Researcher: The target is a bacterial phage tail assembly chaperone-like domain-containing protein, or possibly one domain of it.

Target sequence: MERKYASRPGVVILTISTKRYVYHGTDLIDEIDLEITWEQVRTTRDQALSDSDWRAGKDVVLSTPWKDFRQALRDLPQEHDEANDAADNWPVMPDE

Starting minibinder: NNKYSPENAPFSPEDFHRIFLKVLGRDVPFIVELALDPKDGPIQIIDVLVKEPPSESQLNAILEELLKKADVPVEVDPSPDGKYLRIIIRQ

This is the structural model for those sequences.
């Protein structure tokens, strides 16, 4: 069931939020920036690299989209002055 | 990053308002968060602020209404303390 899937502890533990909007009906009553840390970004990046490490295995051809995605993840600290900017401009994950 | 604002998501605030009013029978406040998940990348989390836990029938009805509107992965779960209902929308 989708509800059982959504309750997995990994999703709750490792998700980070950067922006919050508060609504009453259709009215936006508050917009809050949520500051995150480079440690949080690095942890999320390292998990994404680890989850895709099998694609770079000896007997696997690493596709150009996945090569570029993984390199963009590695470059996040170099390309962004602030952690929130890195999270808000996360590399687009390939469809495969 | 406008891709994940409420106005660019598969559901507008008007969609959420209509669904919650229909299923929960009253106007409820809700919070939309732009979040990052290591497995799924950017996601939206919607916390619907309820005064009491929705019934299982109400949870299933909300899920059904969301899936009628958009063909995206959607999860609907009550919070452990019963004070909000959490909806997770993935890409």
């Amino acid at each position: 069931m989708e509800r059982k899937y959504a309750s997995r502890p990994g999703v709750v533990i490792l998700t980070i939020s950067t922006k919050r909007y508060v609504y009453h009906g259709t009215d936006l009553i508050d917009e809050i920036d949520l500051e995150i840390t480079w440690e949080q970004v690095r942890t999320t990046r390292d998990q994404a690299l680890s989850d895709s490490d099998w694609r770079a295995g000896k007997d696997v051809v690493l596709s150009t989209p996945w090569k570029d995605f993984r390199q963009a993840l590695r470059d996040l600290p170099q390309e962004h002055d602030e952690a929130n900017d890195a999270a808000d401009n996360w590399p687009v994950m390939p469809d495969e | 990053n406008n891709k994940y604002s409420p106005e660019n998501a598969p559901f507008s605030p008007e969609d959420f308002h209509r669904i919650f009013l229909k299923v929960l029978g009253r106007d409820v406040p809700f919070i939309v968060e732009l979040a990052l998940d290591p497995k799924d990348g950017p996601i939206q989390i919607i916390d619907v602020l309820v005064k009491e836990p929705p019934s299982e029938s109400q949870l299933n009805a909300i899920l059904e209404e969301l899936l009628k509107k958009a063909d995206v992965p959607v999860e609907v779960d009550p919070s452990p303390d019963g004070k909000y209902l959490r909806i997770i929308i993935r890409q």

Modeller: Every structure described here, and every gain, loss or unchanged result, is a computational estimate rather than a measurement.

Researcher: What do the binder substitutions E33W and E75V do?

Modeller: They are predicted to diminish binding sharply. E33, on strand 1, hydrogen-bonds to target S17 and forms a salt bridge with target R20, while E75 only grazes target A6. The variant has no reliable placement. Losing the salt bridge is a plausible cause, though neither substitution is isolated.

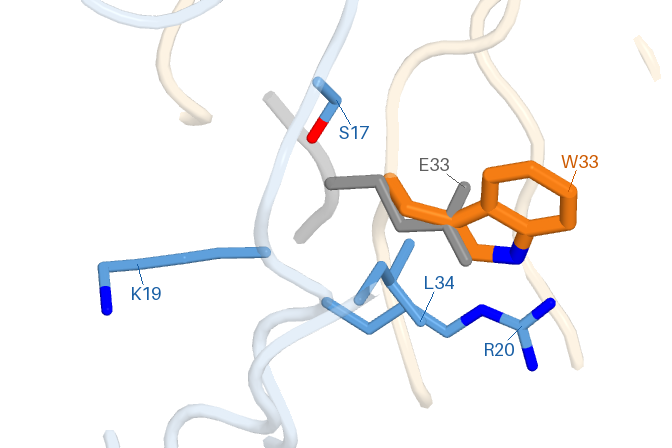
E33W beside target S17, K19 and R20, with the old side chain gray, the new one orange and target residues blue. Only one of the repeated predictions is pictured each time, with dashes for its possible hydrogen bonds; only those that persist from model to model count as bonds in the text.

Researcher: How about P13L with D37T?

Modeller: That variant scores below the parent, still the starting design. In helix 1, L13 keeps proline's contact with target Y23 and adds target T26, but loop residue 37 stops resting against target T15. The binder shifts, and its E33 loses packing against target S17 and R20.

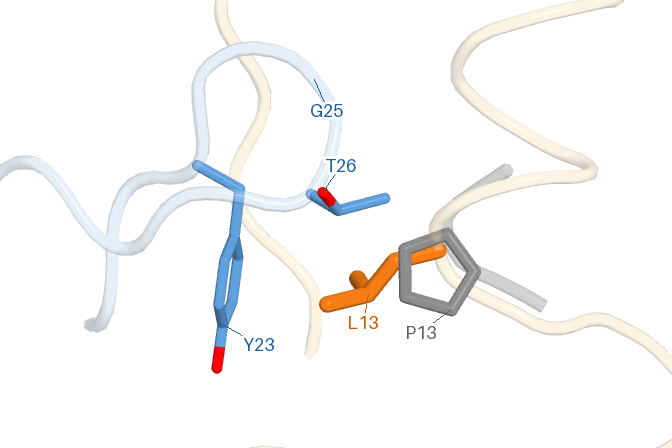
P13L near target Y23 and T26, with the old binder overlaid on the new pose.

Researcher: And V74W, on strand 3?

Modeller: It scores about level with the parent. Neither side chain touches the target consistently, and valine stays.

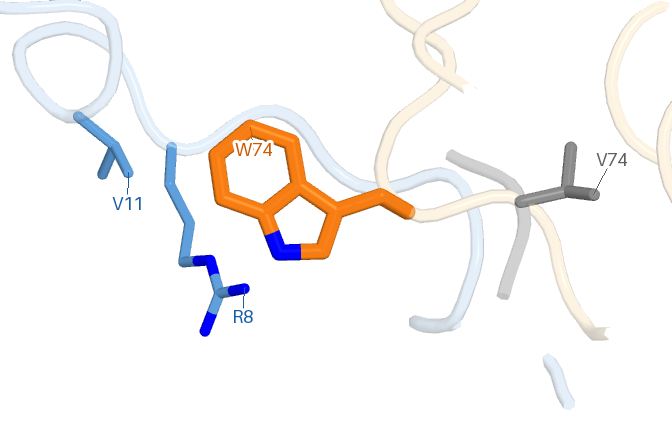
V74W with target R8 and V11.

Researcher: What if P13L is paired with N60Q?

Modeller: The calculation strongly disfavors it, finding no dependable binding mode. N60, in helix 2, has no stable target contact, whereas P13 lies against target Y23. Both variants containing P13L underperform, hinting that the compact, rigid proline suits that aromatic ring.

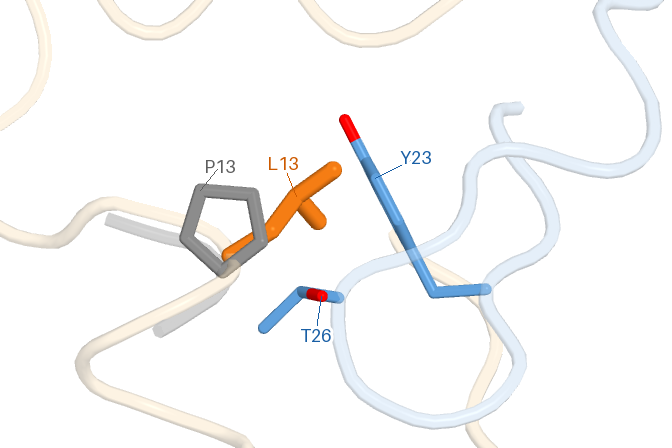
P13L near target Y23 and T26, with the variant overlaid on the parent's pose.

Researcher: What happens with N1S?

Modeller: Predicted binding is essentially unchanged. Neither terminal residue engages the target steadily. A salt bridge appears between binder E75 and target R8, but the variant is not kept.

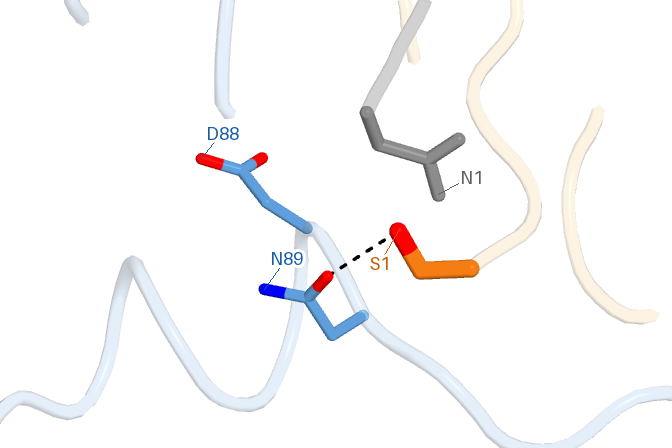
N1S with target D88 and N89, the old binder overlaid on the new pose.

Researcher: And D37I?

Modeller: It underperforms badly in silico. D37 sits against target T15, and with isoleucine the binder cannot be placed with confidence. This loop may prefer a small polar residue to a branched hydrophobic one.

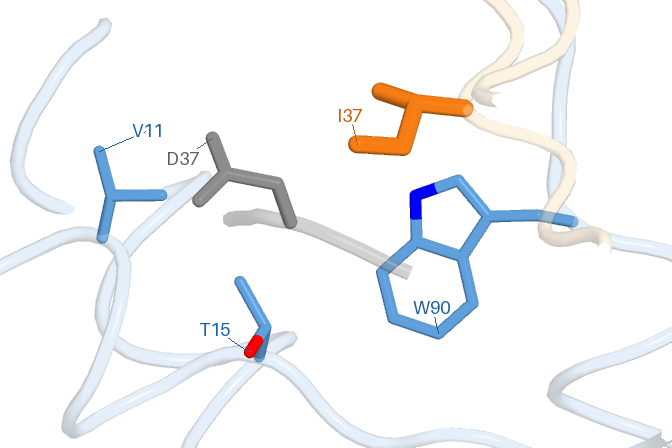
D37I with target V11, T15 and W90, the variant overlaid on the parent's pose.

Researcher: What about L36N, on strand 1?

Modeller: It is predicted to boost binding and becomes the parent. Asparagine keeps the backbone hydrogen bond to target I16 and the contact with target W90, giving up leucine's packing against target I16, T44 and A87. Binder D27 gains a hydrogen bond to the target's G25 backbone and binder P38 reaches target A48, while binder L34 loses its backbone bonds to target T18 and K19. The polar residue may let the flanking loops settle better, though this mixed exchange offers no clear explanation.

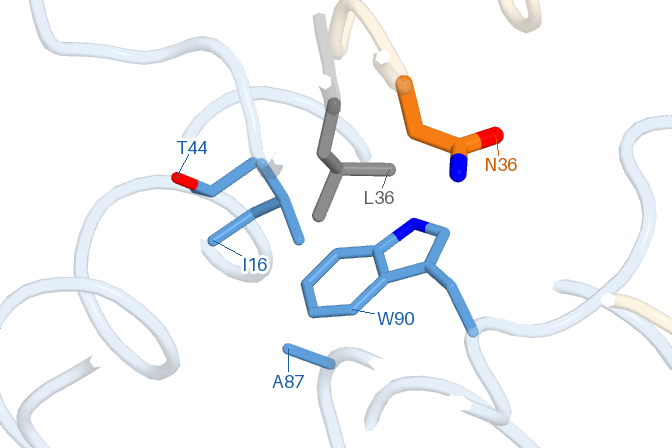
L36N among target I16, T44, A87 and W90.

Researcher: How does I31K fare on that parent?

Modeller: It scores far below it, with no trustworthy pose. I31, on strand 1, nestles against target R20 and V22. Lysine probably sacrifices hydrophobic packing while bringing a positive charge next to the arginine.

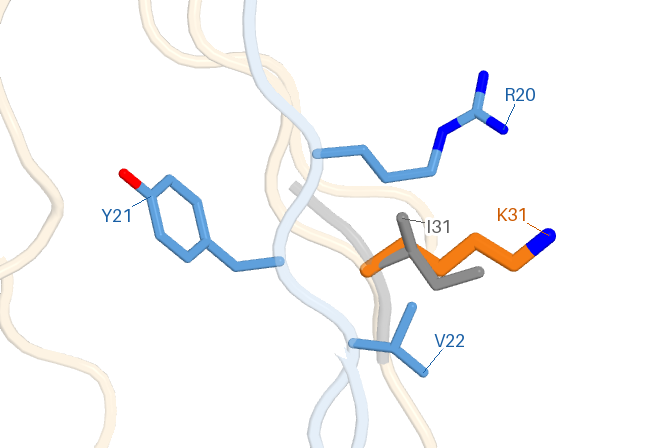
I31K beside target R20, Y21 and V22.

Researcher: And I88N, on strand 4?

Modeller: The calculation is indifferent. Isoleucine has no lasting target contact and asparagine merely brushes target V12, so the parent stands.

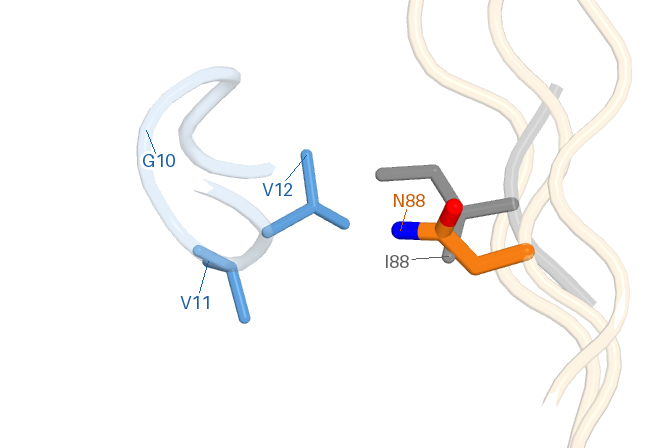
I88N with target G10, V11 and V12.

Researcher: What of two loop substitutions, D27E and P73I?

Modeller: The modelled interface deteriorates severely. E27 retains the hydrogen bond to target G25 and adds packing there, and position 73 has no steady contact either way. Despite some gains elsewhere, binder P6 leaves target Y21 and Y23, and binder E33 loses its hydrogen bond to target S17. The damage appears indirect.

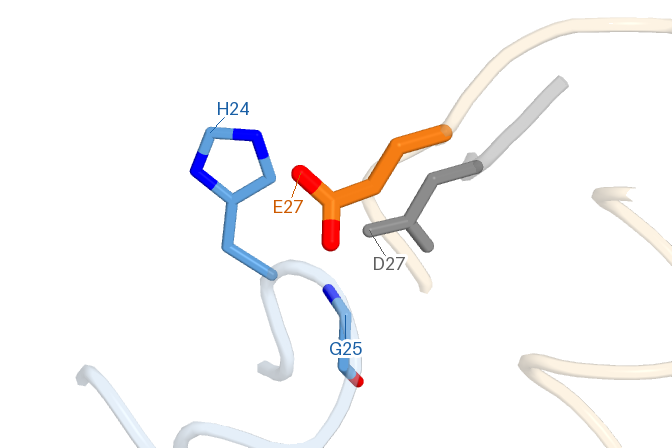
D27E beside target H24 and G25.

Researcher: What does Y4E do?

Modeller: It is predicted to diminish binding greatly, leaving no reliable pose. This loop tyrosine only skims target Y21, so its contacts do not explain such a large effect.

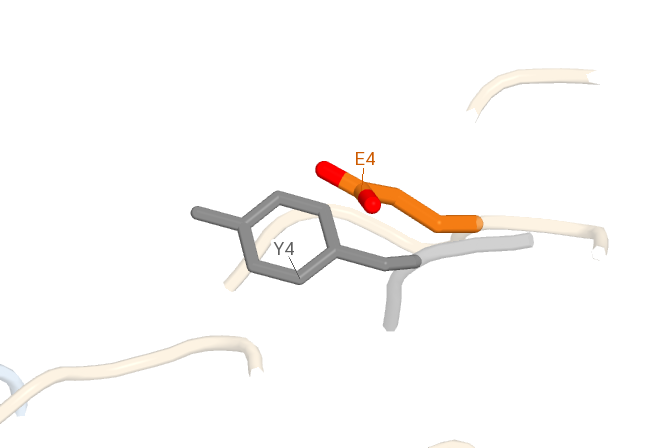
Y4E, with no target residue near enough to draw.

Researcher: And S12T together with P29I?

Modeller: The modelled interface improves, and both carry forward into the new parent. On strand 1, I29 keeps proline's contact with target H24 and adds target Y5, while neighboring binder V28 gains a backbone hydrogen bond with target G25. Isoleucine suits a strand better than proline and may extend the pairing. Loop position 12 makes no steady contact before or after, but its contribution cannot be separated out.

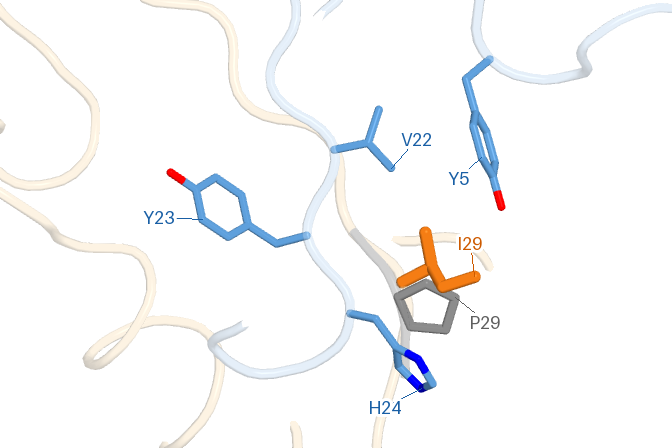
P29I with target Y5, V22, Y23 and H24.

Researcher: How about I43Y, on strand 2?

Modeller: It is heavily disfavored by the calculation. A glancing contact with target T15 becomes one with target I13, and the binder moves. Its N36 loses target I16 and W90, and its D37 loses target T15. The larger ring may not fit the parent's arrangement.

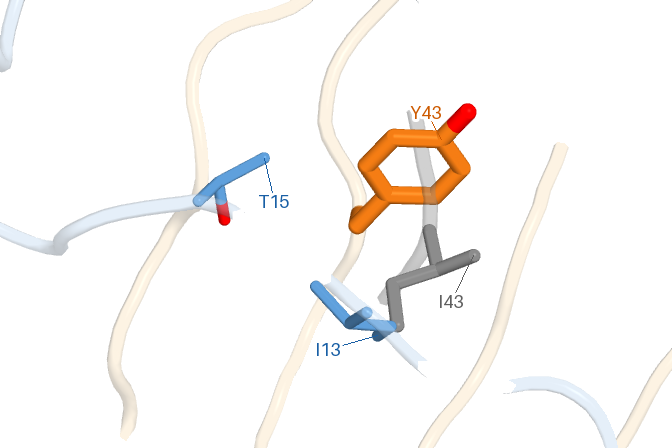
I43Y near target I13 and T15.

Researcher: What about I31G with E33D?

Modeller: The pair scores far below the parent. I31 fits against target R8, R20 and V22, whereas glycine makes only faint contacts. The shorter D33 keeps the salt bridge to target R20 but loses the hydrogen bond to target S17. The pose changes, again stripping contacts from binder N36 and D37. Either substitution could be responsible.

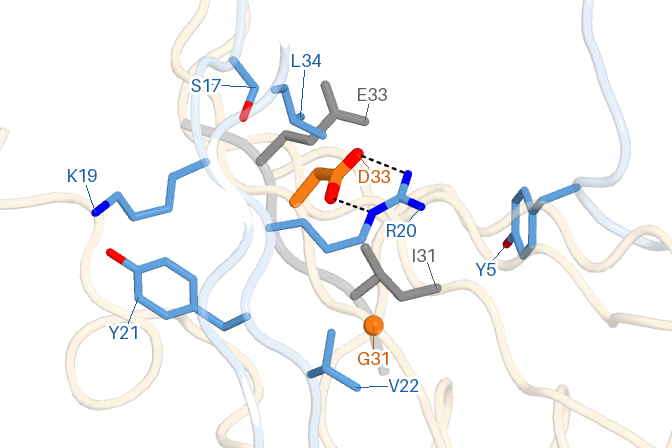
I31G and E33D with target S17, R20, Y21 and V22.

Researcher: And binder L34V, on strand 1?

Modeller: It underperforms in silico. Leucine lightly touches target I16 and S17, and valine reaches only the serine. Side-chain length may matter, though such slight contacts are thin evidence.

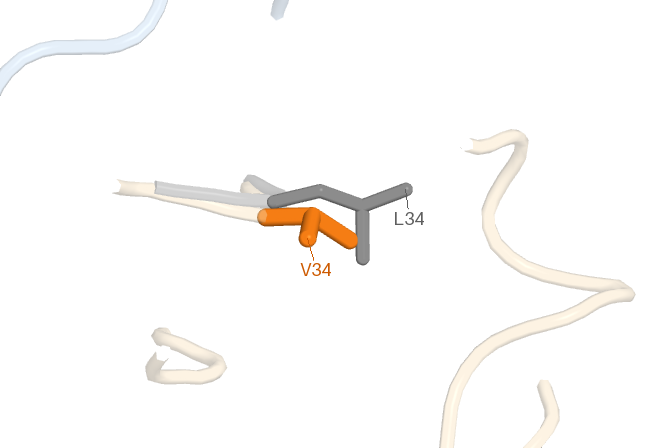
Binder L34V, with no target residue within drawing range.

Researcher: What comes of E7F?

Modeller: Predicted binding diminishes steeply. This loop residue goes from grazing target Y23 to packing against it, but the binder repositions and its N36 and D37 lose their hold on target I16, W90 and T15. A local aromatic contact seems to come at the expense of another part of the interface.

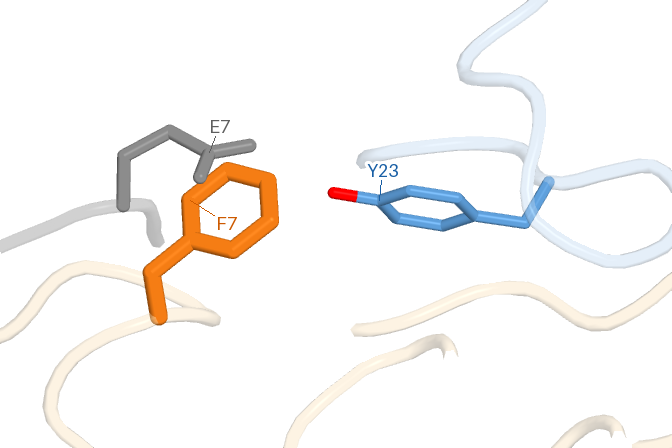
E7F beside target Y23.

Researcher: Suppose F16L accompanies D27E?

Modeller: The result is computationally neutral, and neither is kept. Position 16, in helix 1, has no consistent target contact either way. E27 trades the hydrogen bond to target G25 for packing against target H24 and G25. That tolerance casts suspicion on P73I in the earlier pair, although the parent differs.

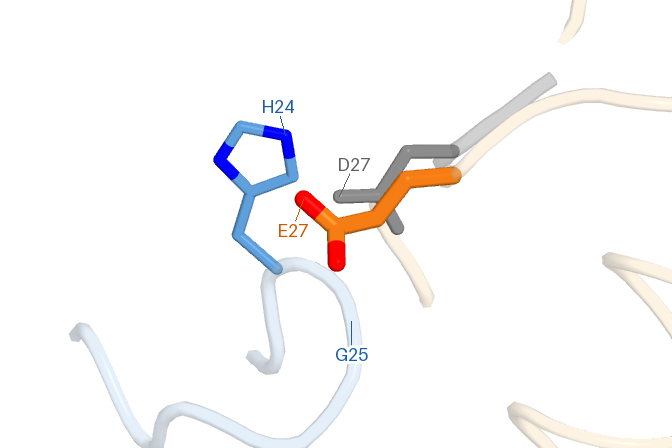
D27E next to target H24 and G25.

Researcher: And D37H with I45L?

Modeller: This variant scores below the parent. H37 still rests on target T15, while residue 45, on strand 2, switches from target V12 to target R8. Losing that hydrophobic partner may hurt, but every variant replacing D37 also underperforms, so the cause is unresolved.

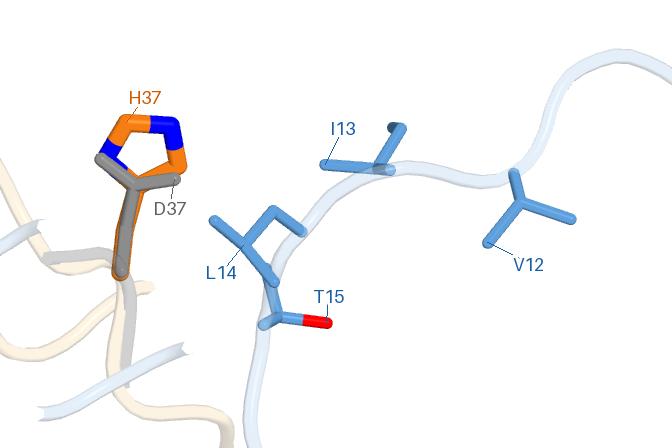
D37H with target V12, I13, L14 and T15.

Researcher: What does N1S do on the current parent?

Modeller: Again the calculation shows no real change. Binder I88 picks up target I13, but residue 1 still has no steady partner, and the substitution is dropped.

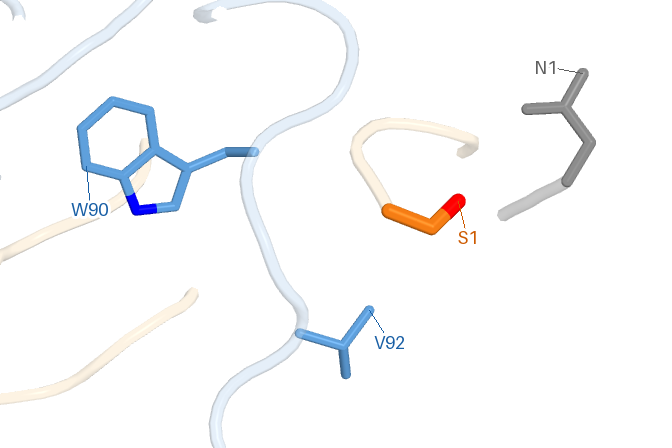
N1S with target W90 and V92, the old binder overlaid on the new pose.

Researcher: Which design is best overall?

Modeller: The one carrying S12T, P29I and L36N, which far outperforms the start in silico and has a confidently predicted interface.

Its sequence: NNKYSPENAPFTPEDFHRIFLKVLGRDVIFIVELANDPKDGPIQIIDVLVKEPPSESQLNAILEELLKKADVPVEVDPSPDGKYLRIIIRQ

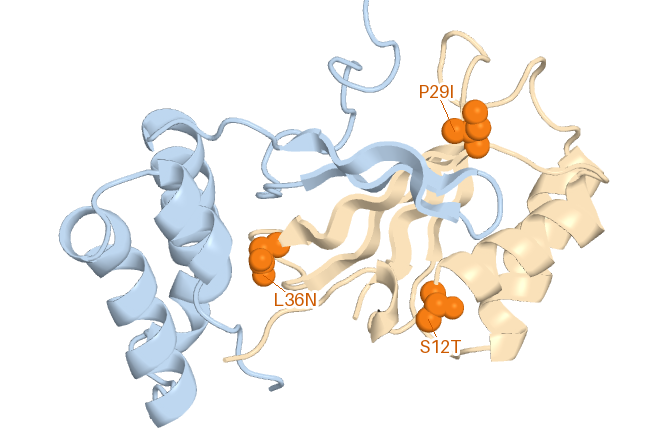
The final complex, with the target pale blue, the binder pale orange and the side chains changed by S12T, P29I and L36N as orange spheres.

Researcher: What does this target want from a binder?

Modeller: The predictions favor an extended segment that pairs backbone to backbone with the target: binder V28, F30, V32 and N36 bond to target G25, Y23, Y21 and I16, respectively. Along it, they favor branched hydrophobic side chains at 29, against target Y5 and H24, and at 31, against target R8, R20 and V22. Glutamate at 33 reaches both target S17 and R20, leucine is preferred to valine at 34, and asparagine to leucine at 36.

On the flanks, the favored design keeps P13 against target Y23, the small acidic D37 against target T15, and P38 against the target helix bearing T44, Q47 and A48. Binder strand 2 adds I45 against target V12 and a salt bridge from D47 to target R8.

The calculations disfavor a positive charge at binder position 31, isoleucine at 37, glutamate at 4, and aromatic rings at 7 or 43 that dislodge N36 and D37. Single substitutions at 1, 74 and 88, where the binder has little target contact, offer no predicted gain.